Client: The target is a GNAT family N-acetyltransferase from Streptomycetaceae: MTPALRTERLDFLPYRPEDEDAFVALLRIEEVCHWMGQERAPESELRVLFRAIRTDVYPKDLFDVWGLWQDGKYVGHAELKKTGNVDGYELITALAPEFWGRGLGSEVVRGLLRHAADHLGIEEAYGMVGAENTASLEMCRRLGFRHLRDVVGEDGSVTKLLVVSTAAPA

The starting minibinder is: GSLLYYIELNFKQDEKLRRLLRKLRKLNQKLVDMQRAGNRDPKEQQKVIKQMEKVYRKLAKAFPQFEELFKKILEAMIEEALNQ

A model of the two together, with the target as the first chain:
């Protein structure tokens, strides 16, 4: 079961049924989908996915998934999971646009790295960031991520595979 | 950030999955658009639904570990579209 976490400004909480609308609204925002490298899915699909977090991911302990909250307001989404993209754990974050530019992205990543080190005992974590997402790439560089390789999609899009030590969060 | 979607989070670079989901979503949008425009001809609706079911079968065959999840998505898409 995904544990609750806390950073300076954010609560990382396992999703509850009442959080479904907020999750769907976040992932329907075009800019959020764009910087995640994802096409916008219909609401019906997103609702099935949200419910699967609660019916499958949490009961089977498949990976950790949080809603992010600041003072009771939904800010975004975070995951820490084993993935088929790398041999290791991948960090996934998405914040609603009204919360961008406040250092919250860095704060989320530091919280995930601390959790990875302290609760999972893992020494490295990975991120996949679109090559055009210069703000996220610069944030990752400042947090100590280093570039491993490029991943090129069928459409010619480039994603940067990055790695960071869990022992030295900035 | 990486993909948030259930399967794409595990198979981000699986281009077959991405193409099939894109097709399913386009068909879903077609069904929604028909309903919003007042085109409720059962024969036309059924044609689109049959196309969606065919895509679901391809998804389930290629990714059998997610068959039940794809079925739930298909059913939810159709239900939502017909309630427009």
């Amino acid at each position: 079961m995904t544990p609750a976490l806390r950073t300076e400004r954010l609560d990382f909480l396992p999703y509850r049924p009442e959080d479904e609308d907020a999750f769907v609204a976040l992932l329907r925002i075009e800019e959020v989908c764009h910087w995640m490298g994802q096409e916008r899915a219909p609401e019906s699909e997103l609702r099935v996915l949200f419910r699967a977090i609660r019916t499958d991911v949490y009961p089977k302990d498949l990976f950790d998934v949080w809603g992010l909250w600041q003072d009771g307001k939904y800010v975004g989404h975070a995951e820490l999971k084993k993935t088929g993209n790398v041999d290791g754990y991948e960090l996934i974050t998405a914040l609603a646009p009204e919360f961008w530019g406040r250092g919250l992205g860095s704060e989320v990543v530091r919280g995930l790295l601390r959790h990875a080190a302290d609760h999972l005992g893992i020494e490295e974590a990975y991120g996949m960031v679109g090559a055009e997402n210069t703000a996220s790439l610069e944030m990752c560089r400042r947090l100590g991520f280093r570039h491993l390789r490029d991943v090129v999609g069928e459409d010619g899009s480039v994603t940067k595979l990055l790695v960071v030590s869990t022992a030295a969060p900035a | 950030g990486s993909l948030l979607y259930y399967i794409e989070l595990n198979f981000k670079q699986d281009e077959k999955l991405r193409r099939l989901l894109r097709k399913l979503r386009k068909l879903n949008q077609k069904l929604v658009d028909m309903q919003r425009a007042g085109n409720r001809d059962p024969k036309e609706q059924q044609k689109v639904i049959k196309q969606m079911e065919k895509v679901y079968r391809k998804l389930a065959k290629a990714f059998p570990q997610f068959e039940e999840l794809f079925k739930k998505i298909l059913e939810a898409m159709i239900e939502e579209a017909l309630n427009q």

Consultant: However plausible they seem, these structures and binding effects are predictions, not measurements.

Client: With the starting binder as the parent, what about valine in place of Leu3, serine in place of Glu8, alanine in place of Arg22 and isoleucine in place of Ala76?

Consultant: This candidate is predicted to be severely damaging. Arg22, in helix 1, forms a salt bridge with target Glu39, which alanine cannot do. That may contribute, but no reliable binding arrangement emerges to show what changes.

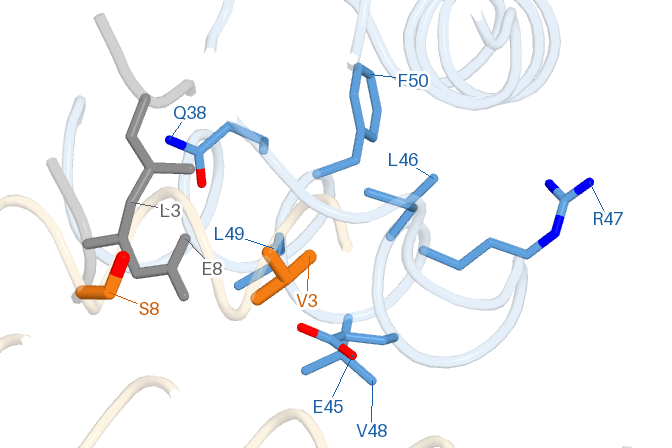
Valine in place of Leu3 and serine in place of Glu8, overlaid on the parent near target Gln38 and Leu49, with old side chains gray, new ones orange and target residues blue. Here and below, any dashes link polar atoms that lie close in one sampled model; the text goes by what most predictions agree on, which may be fewer bonds.

Client: And aspartate in place of Asn10, glutamate in place of Phe11, arginine in place of Gln13 and lysine in place of Arg25?

Consultant: They are predicted to be very damaging, leaving the binder's placement uncertain. In the parent, Gln13 rests against target Val151 and Arg25 pairs with target Glu45. Added charges around the start of helix 1 may suit that partly nonpolar surface poorly.

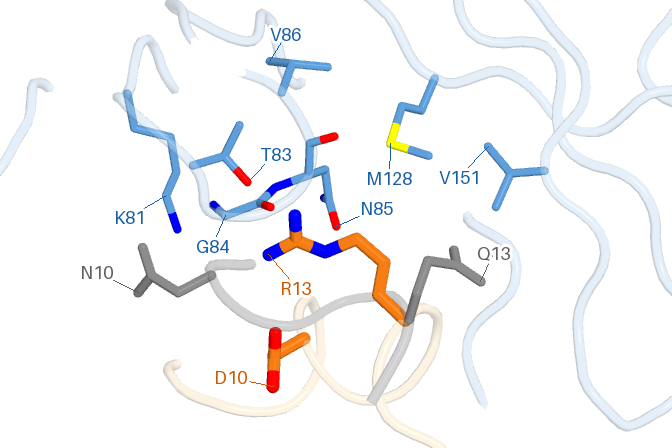
Arginine in place of Gln13 and aspartate in place of Asn10, with target Asn85 and Val151.

Client: What about alanine in place of Glu8, histidine in place of Arg18 and arginine in place of Glu80?

Consultant: The prediction is strongly damaging. Glu80, in helix 3, hydrogen-bonds to target Ser44 but lies near the similarly charged target Glu43. Reversing its charge looks attractive, yet this combination yields no dependable complex.

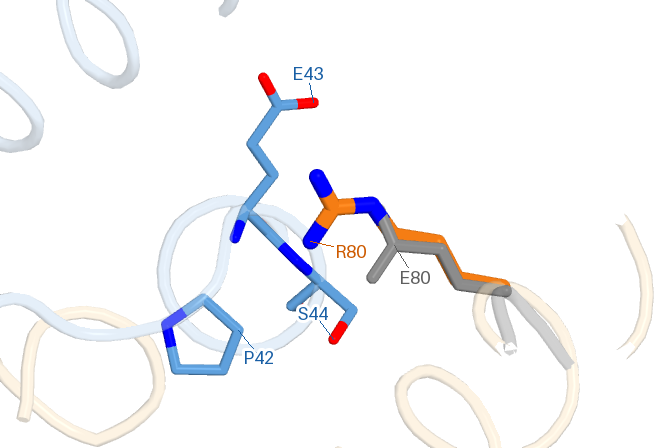
Arginine in place of Glu80, with target Glu43 and Ser44.

Client: Phenylalanine in place of Leu3, histidine in place of Leu4, methionine in place of Gln13 and tyrosine in place of Arg25?

Consultant: These are predicted to be highly damaging, with the new contacts unresolved. Arg25 lies across target Ala41 and Pro42 and forms a salt bridge with target Glu45. Tyrosine could offer packing but lacks the charge.

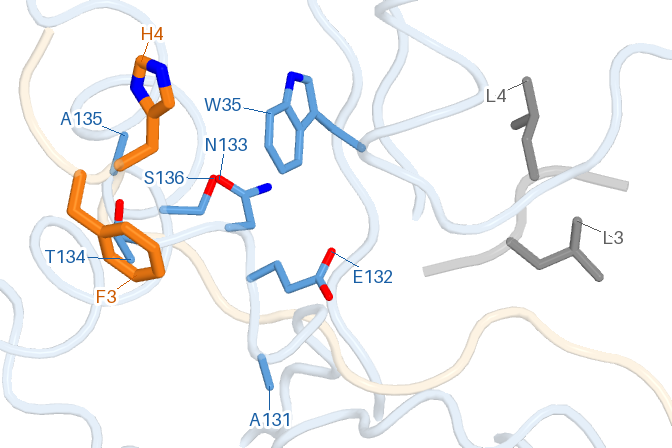
Phenylalanine in place of Leu3 and histidine in place of Leu4, with target Trp35 and Asn133.

Client: How about phenylalanine in place of Tyr6, glutamine in place of Lys12 and tyrosine in place of Glu80?

Consultant: A severely damaging effect is predicted. Lys12's packing against target Met128 and Glu80's hydrogen bond to target Ser44 are both at risk, but the modelled complex is too uncertain to identify a cause.

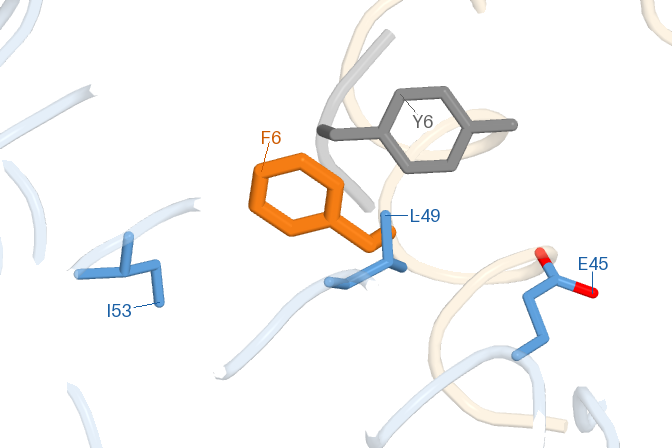
Phenylalanine in place of Tyr6, with target Leu49 and Ile53.

Client: Glutamate in place of Ser2, leucine in place of Arg18, serine in place of Arg22 and alanine in place of Glu80?

Consultant: That set is predicted to be very damaging, and no clear docking emerges. It removes the side chains that pair with target Glu39 and hydrogen-bond to target Ser44, so lost polar contacts are a plausible reason.

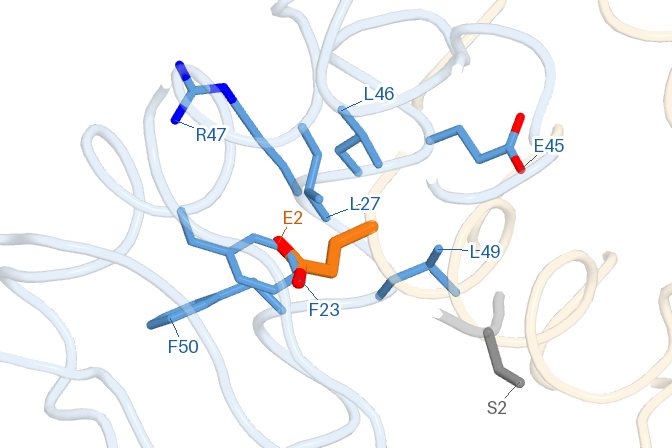
Glutamate in place of Ser2, with target Phe23, Leu27 and Leu49.

Client: What does leucine in place of Ala76 do alone?

Consultant: It is predicted to be strongly damaging. Ala76, in helix 3, sits against target Ser44, and with leucine the binder has no convincing placement. This spot probably leaves little room for a larger side chain.

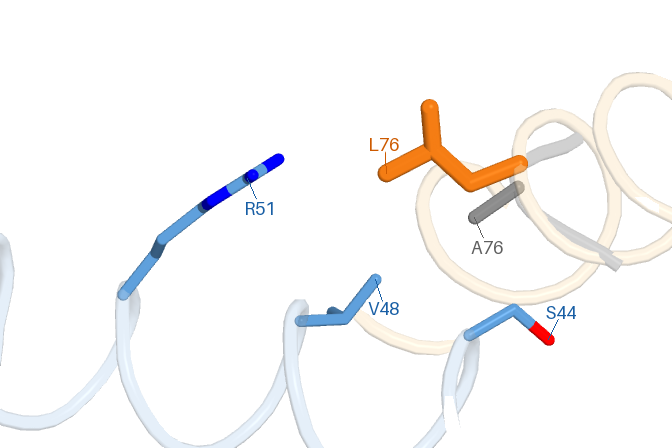
Leucine in place of Ala76, with target Ser44 and Val48.

Client: Methionine in place of Ser2, methionine in place of Leu4, valine in place of Lys72 and tyrosine in place of Met77?

Consultant: Together they are predicted to be highly damaging, with no trustworthy complex. Flexible Met77 fits against target Pro42 and Glu45, where a rigid ring may be awkward, though its effect is not isolated.

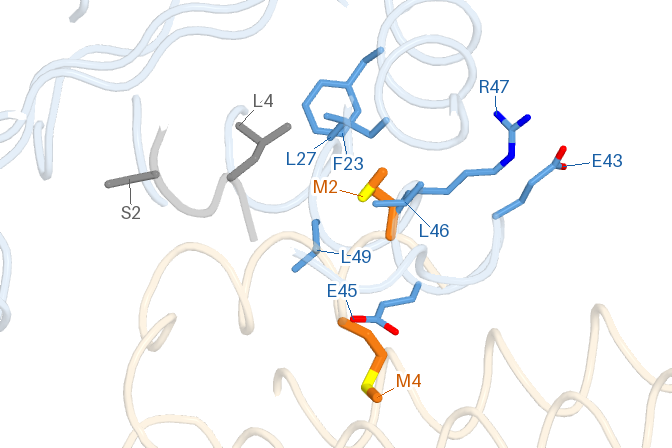
Methionine in place of both Ser2 and Leu4, with target Leu27 and Leu49.

Client: What does glutamine in place of Leu4 do alone?

Consultant: It is predicted to be advantageous, and this candidate becomes the parent. Leu4, in the N-terminal loop, has no consistent partner, whereas glutamine grazes target Gln38 and the binder shifts. A polar residue may help the loop settle differently, but so faint a contact explains little.

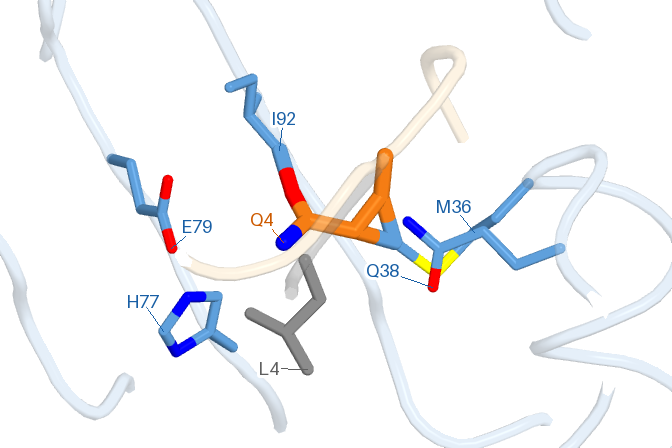
Glutamine in place of Leu4, with target Met36, Gln38 and Glu79.

Client: Lysine in place of Ile7, leucine in place of Asn10, isoleucine in place of Lys12 and histidine in place of Gln13?

Consultant: The combination is predicted to be severely damaging. The binder docks differently: position 7 leaves target Leu49 for Trp35 and Trp100, while binder Leu10 and His13 hydrogen-bond to target Thr93 and Thr159, respectively. New contacts in another arrangement need not mean a better design.

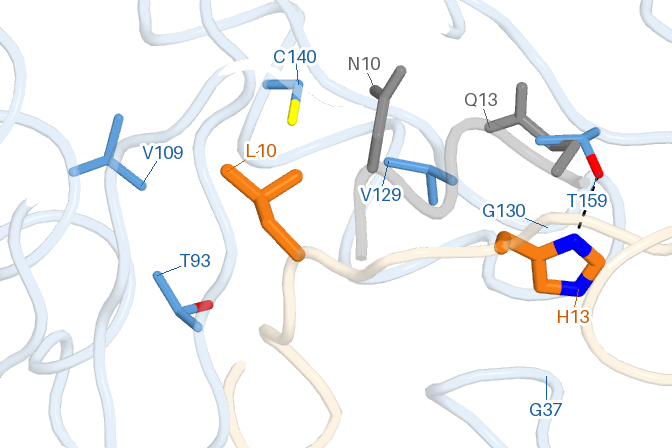
Histidine in place of Gln13 and leucine in place of Asn10, with target Thr93 and Thr159.

Client: And asparagine in place of Gln4, valine in place of Tyr5, methionine in place of Arg25 and phenylalanine in place of Leu69?

Consultant: These replacements are predicted to be very damaging, leaving the docking unresolved. Valine cannot reproduce Tyr5's hydrogen bond to target Glu90, nor methionine Arg25's salt bridge with target Glu45. Either loss could matter.

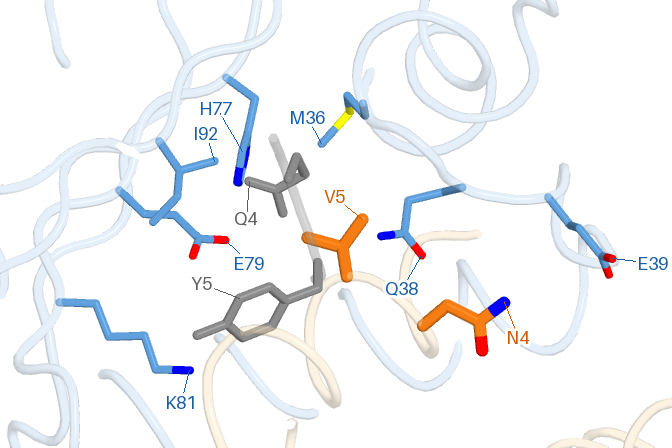
Valine in place of Tyr5 and asparagine in place of Gln4, with target Gln38 and Glu79.

Client: Proline in place of Gln4, phenylalanine in place of Tyr6, arginine in place of Gln29 and valine in place of Leu69?

Consultant: The predicted effect is strongly damaging. The binder adopts another orientation, with positions 4 and 6 trading light contact with target Gln38 and Lys81 for packing against target Trp100 and Val109. Arg29 finds no regular partner, and the contacts do not reveal what drives the move.

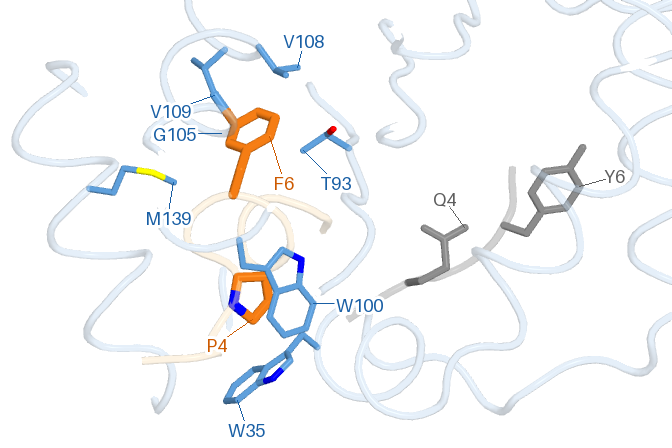
Phenylalanine in place of Tyr6 and proline in place of Gln4, with target Trp100 and Val109.

Client: How about proline in place of Ile7, asparagine in place of Glu8 and lysine in place of Arg22?

Consultant: This candidate is predicted to be highly advantageous and becomes the parent. The binder shifts, taking position 7 from target Leu49 to Phe63. Asn8 and Leu9 form backbone-to-backbone hydrogen bonds with target Lys82 and Gly84, and Leu3 gains packing against target Leu27 and Ile92. Lys22 preserves the salt bridge to target Glu39. Proline may stiffen the loop into a shape suited to backbone pairing, though no replacement can be credited alone.

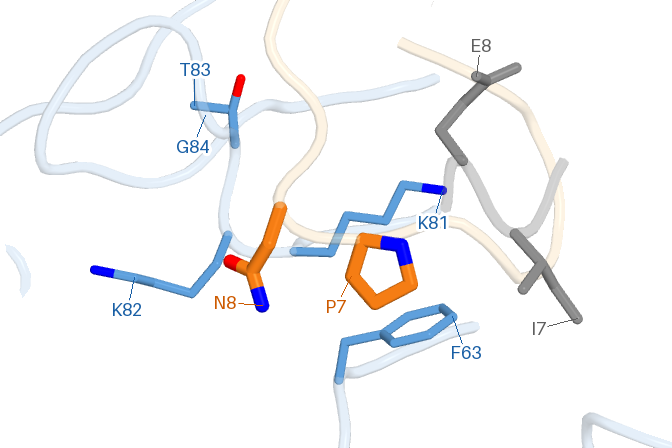
Proline in place of Ile7 and asparagine in place of Glu8, with target Phe63 and Lys82.

Client: Methionine in place of Pro7, valine in place of Phe11 and isoleucine in place of Glu15?

Consultant: They are predicted to be severely damaging. Position 7 loses target Phe63, and Asn8 loses its bond to target Lys82. Phe11 covers target Asn85, Met128 and Val151, whereas the smaller valine only brushes Asn85. Ile15 still touches target Glu154 but gives up the hydrogen bond to its backbone.

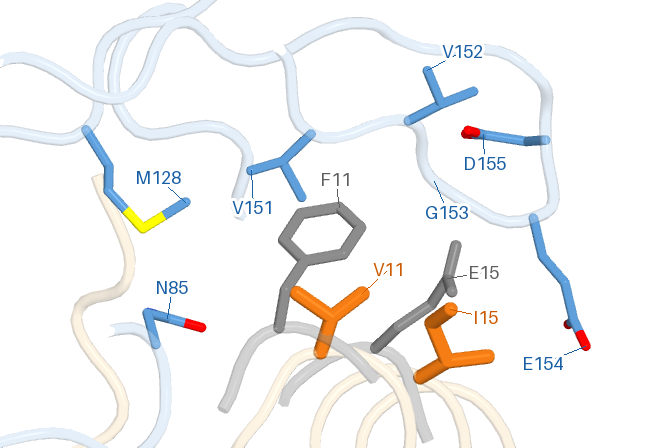
Valine in place of Phe11 and isoleucine in place of Glu15, with target Asn85, Met128 and Glu154.

Client: Proline in place of Gln4, histidine in place of Asn28, isoleucine in place of Val32 and valine in place of Leu69?

Consultant: This set is predicted to be advantageous and is carried forward. Position 4 exchanges target Phe23, Leu27, Leu49 and Glu79 for Met36. Ser2 gains hydrogen bonds to target Gln38 and Glu90, while Leu3 trades hydrophobic packing for a backbone bond to target Lys81. His28 rests more fully on target Pro42, Val69 only skims target Leu49, and Ile32 makes no lasting contact. Pro4 and Val69 also appear in an earlier, damaging candidate, so context seems to matter.

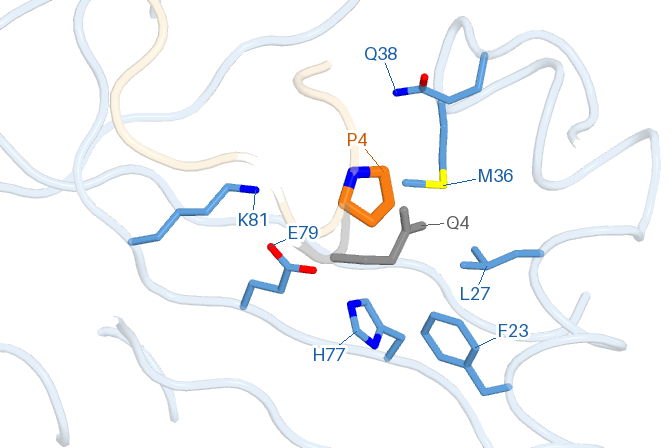
Proline in place of Gln4, with target Phe23, Leu27 and Met36.

Client: What about methionine in place of Leu9, leucine in place of Phe11 and tyrosine in place of Glu80?

Consultant: That is predicted to be damaging. Leu11 keeps phenylalanine's partners, but position 9's backbone bond moves from target Gly84 to Thr83, and Tyr80 loses the hydrogen bonds to target Ser44. Those changes may outweigh a new bond from binder His28 to that serine.

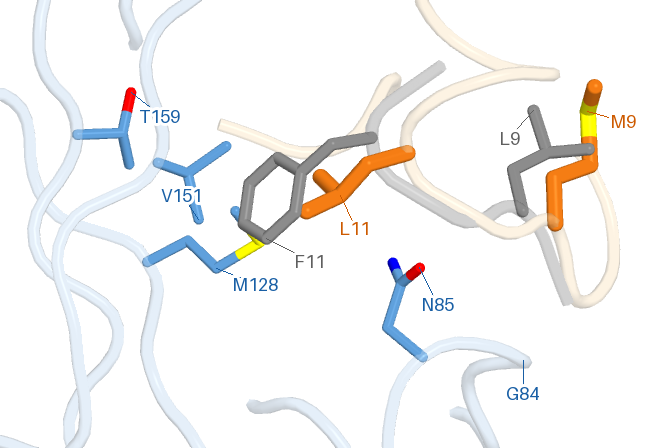
Leucine in place of Phe11 and methionine in place of Leu9, with target Gly84, Asn85 and Met128.

Client: Arginine in place of Ser2, asparagine in place of Arg18, valine in place of Ile73 and histidine in place of Ala76?

Consultant: A very damaging result is predicted. The binder sits differently, and position 2 loses its bonds to target Gln38 and Glu90. Position 73 moves from target Glu45 and Val48 to Leu49, and position 76 from target Ser44 to Val48, possibly because histidine is too bulky.

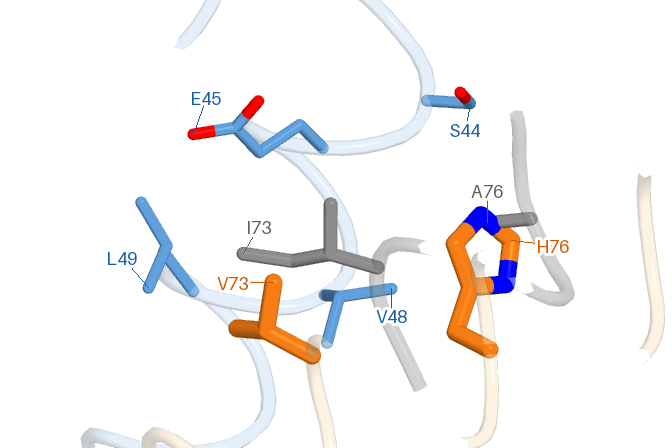
Valine in place of Ile73 and histidine in place of Ala76, with target Ser44, Val48 and Leu49.

Client: And phenylalanine in place of Asn8, tryptophan in place of Phe11 and tyrosine in place of Ala76?

Consultant: These are predicted to be strongly damaging. Each ring finds packing, Phe8 on target Leu49, Trp11 around target Trp35 and Met128, and Tyr76 on target Ser44 and Val48. However, the binder shifts, losing Ser2's hydrogen bonds and the backbone pairing with target Lys82. The added bulk apparently cannot compensate.

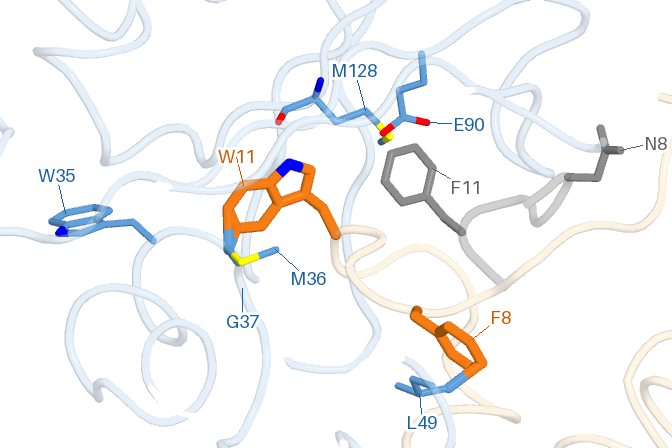
Tryptophan in place of Phe11 and phenylalanine in place of Asn8, with target Trp35, Leu49 and Met128.

Client: Which design comes out best overall?

Consultant: The one carrying Pro4, Pro7, Asn8, Lys22, His28, Ile32 and Val69 is predicted to be far better than the start, with a confidently modelled interface: GSLPYYPNLNFKQDEKLRRLLKKLRKLHQKLIDMQRAGNRDPKEQQKVIKQMEKVYRKLAKAFPQFEEVFKKILEAMIEEALNQ

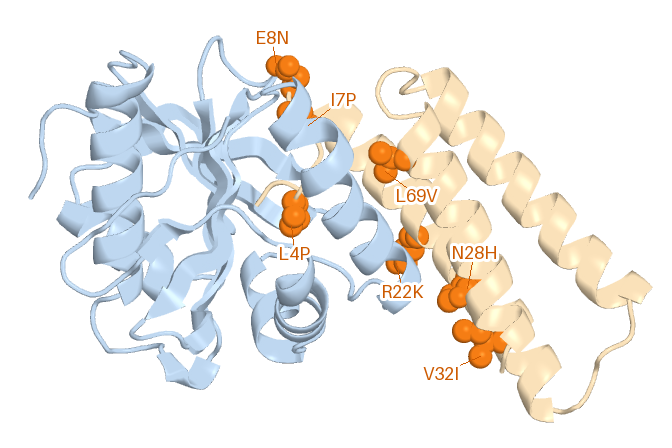
The final complex, with the target pale blue, the binder pale orange and side chains that differ from the start as orange spheres.

Client: So what does this target want from a binder?

Consultant: The predictions favor an N-terminal loop that pairs its backbone with target Lys82 and Gly84 through positions 8 and 9. Around that pairing, they favor proline at 7 against target Phe63, small polar Ser2 by target Gln38 and Glu90, and aromatic Tyr5 and Tyr6 on target Leu49.

In helix 1, they favor a sizeable hydrophobic residue at 11 against target Met128 and Val151, with Glu15 bonding to the backbone of target Glu154. Positive charges meet the acidic patches: Arg19 pairs with target Glu154, and Arg25 with target Glu39 and Glu45. In helix 3, nonpolar Ile73 and Met77 cover target Pro42, Glu45 and Val48, while small Ala76 and hydrogen-bonding Glu80 face target Ser44.

The clearest thing to avoid is bulk at position 76. The predictions also disfavor removing Arg25's charge, replacing Glu80 or trading the loop's hydrogen bonds for larger side chains, although those lessons rest on combined replacements and are less certain.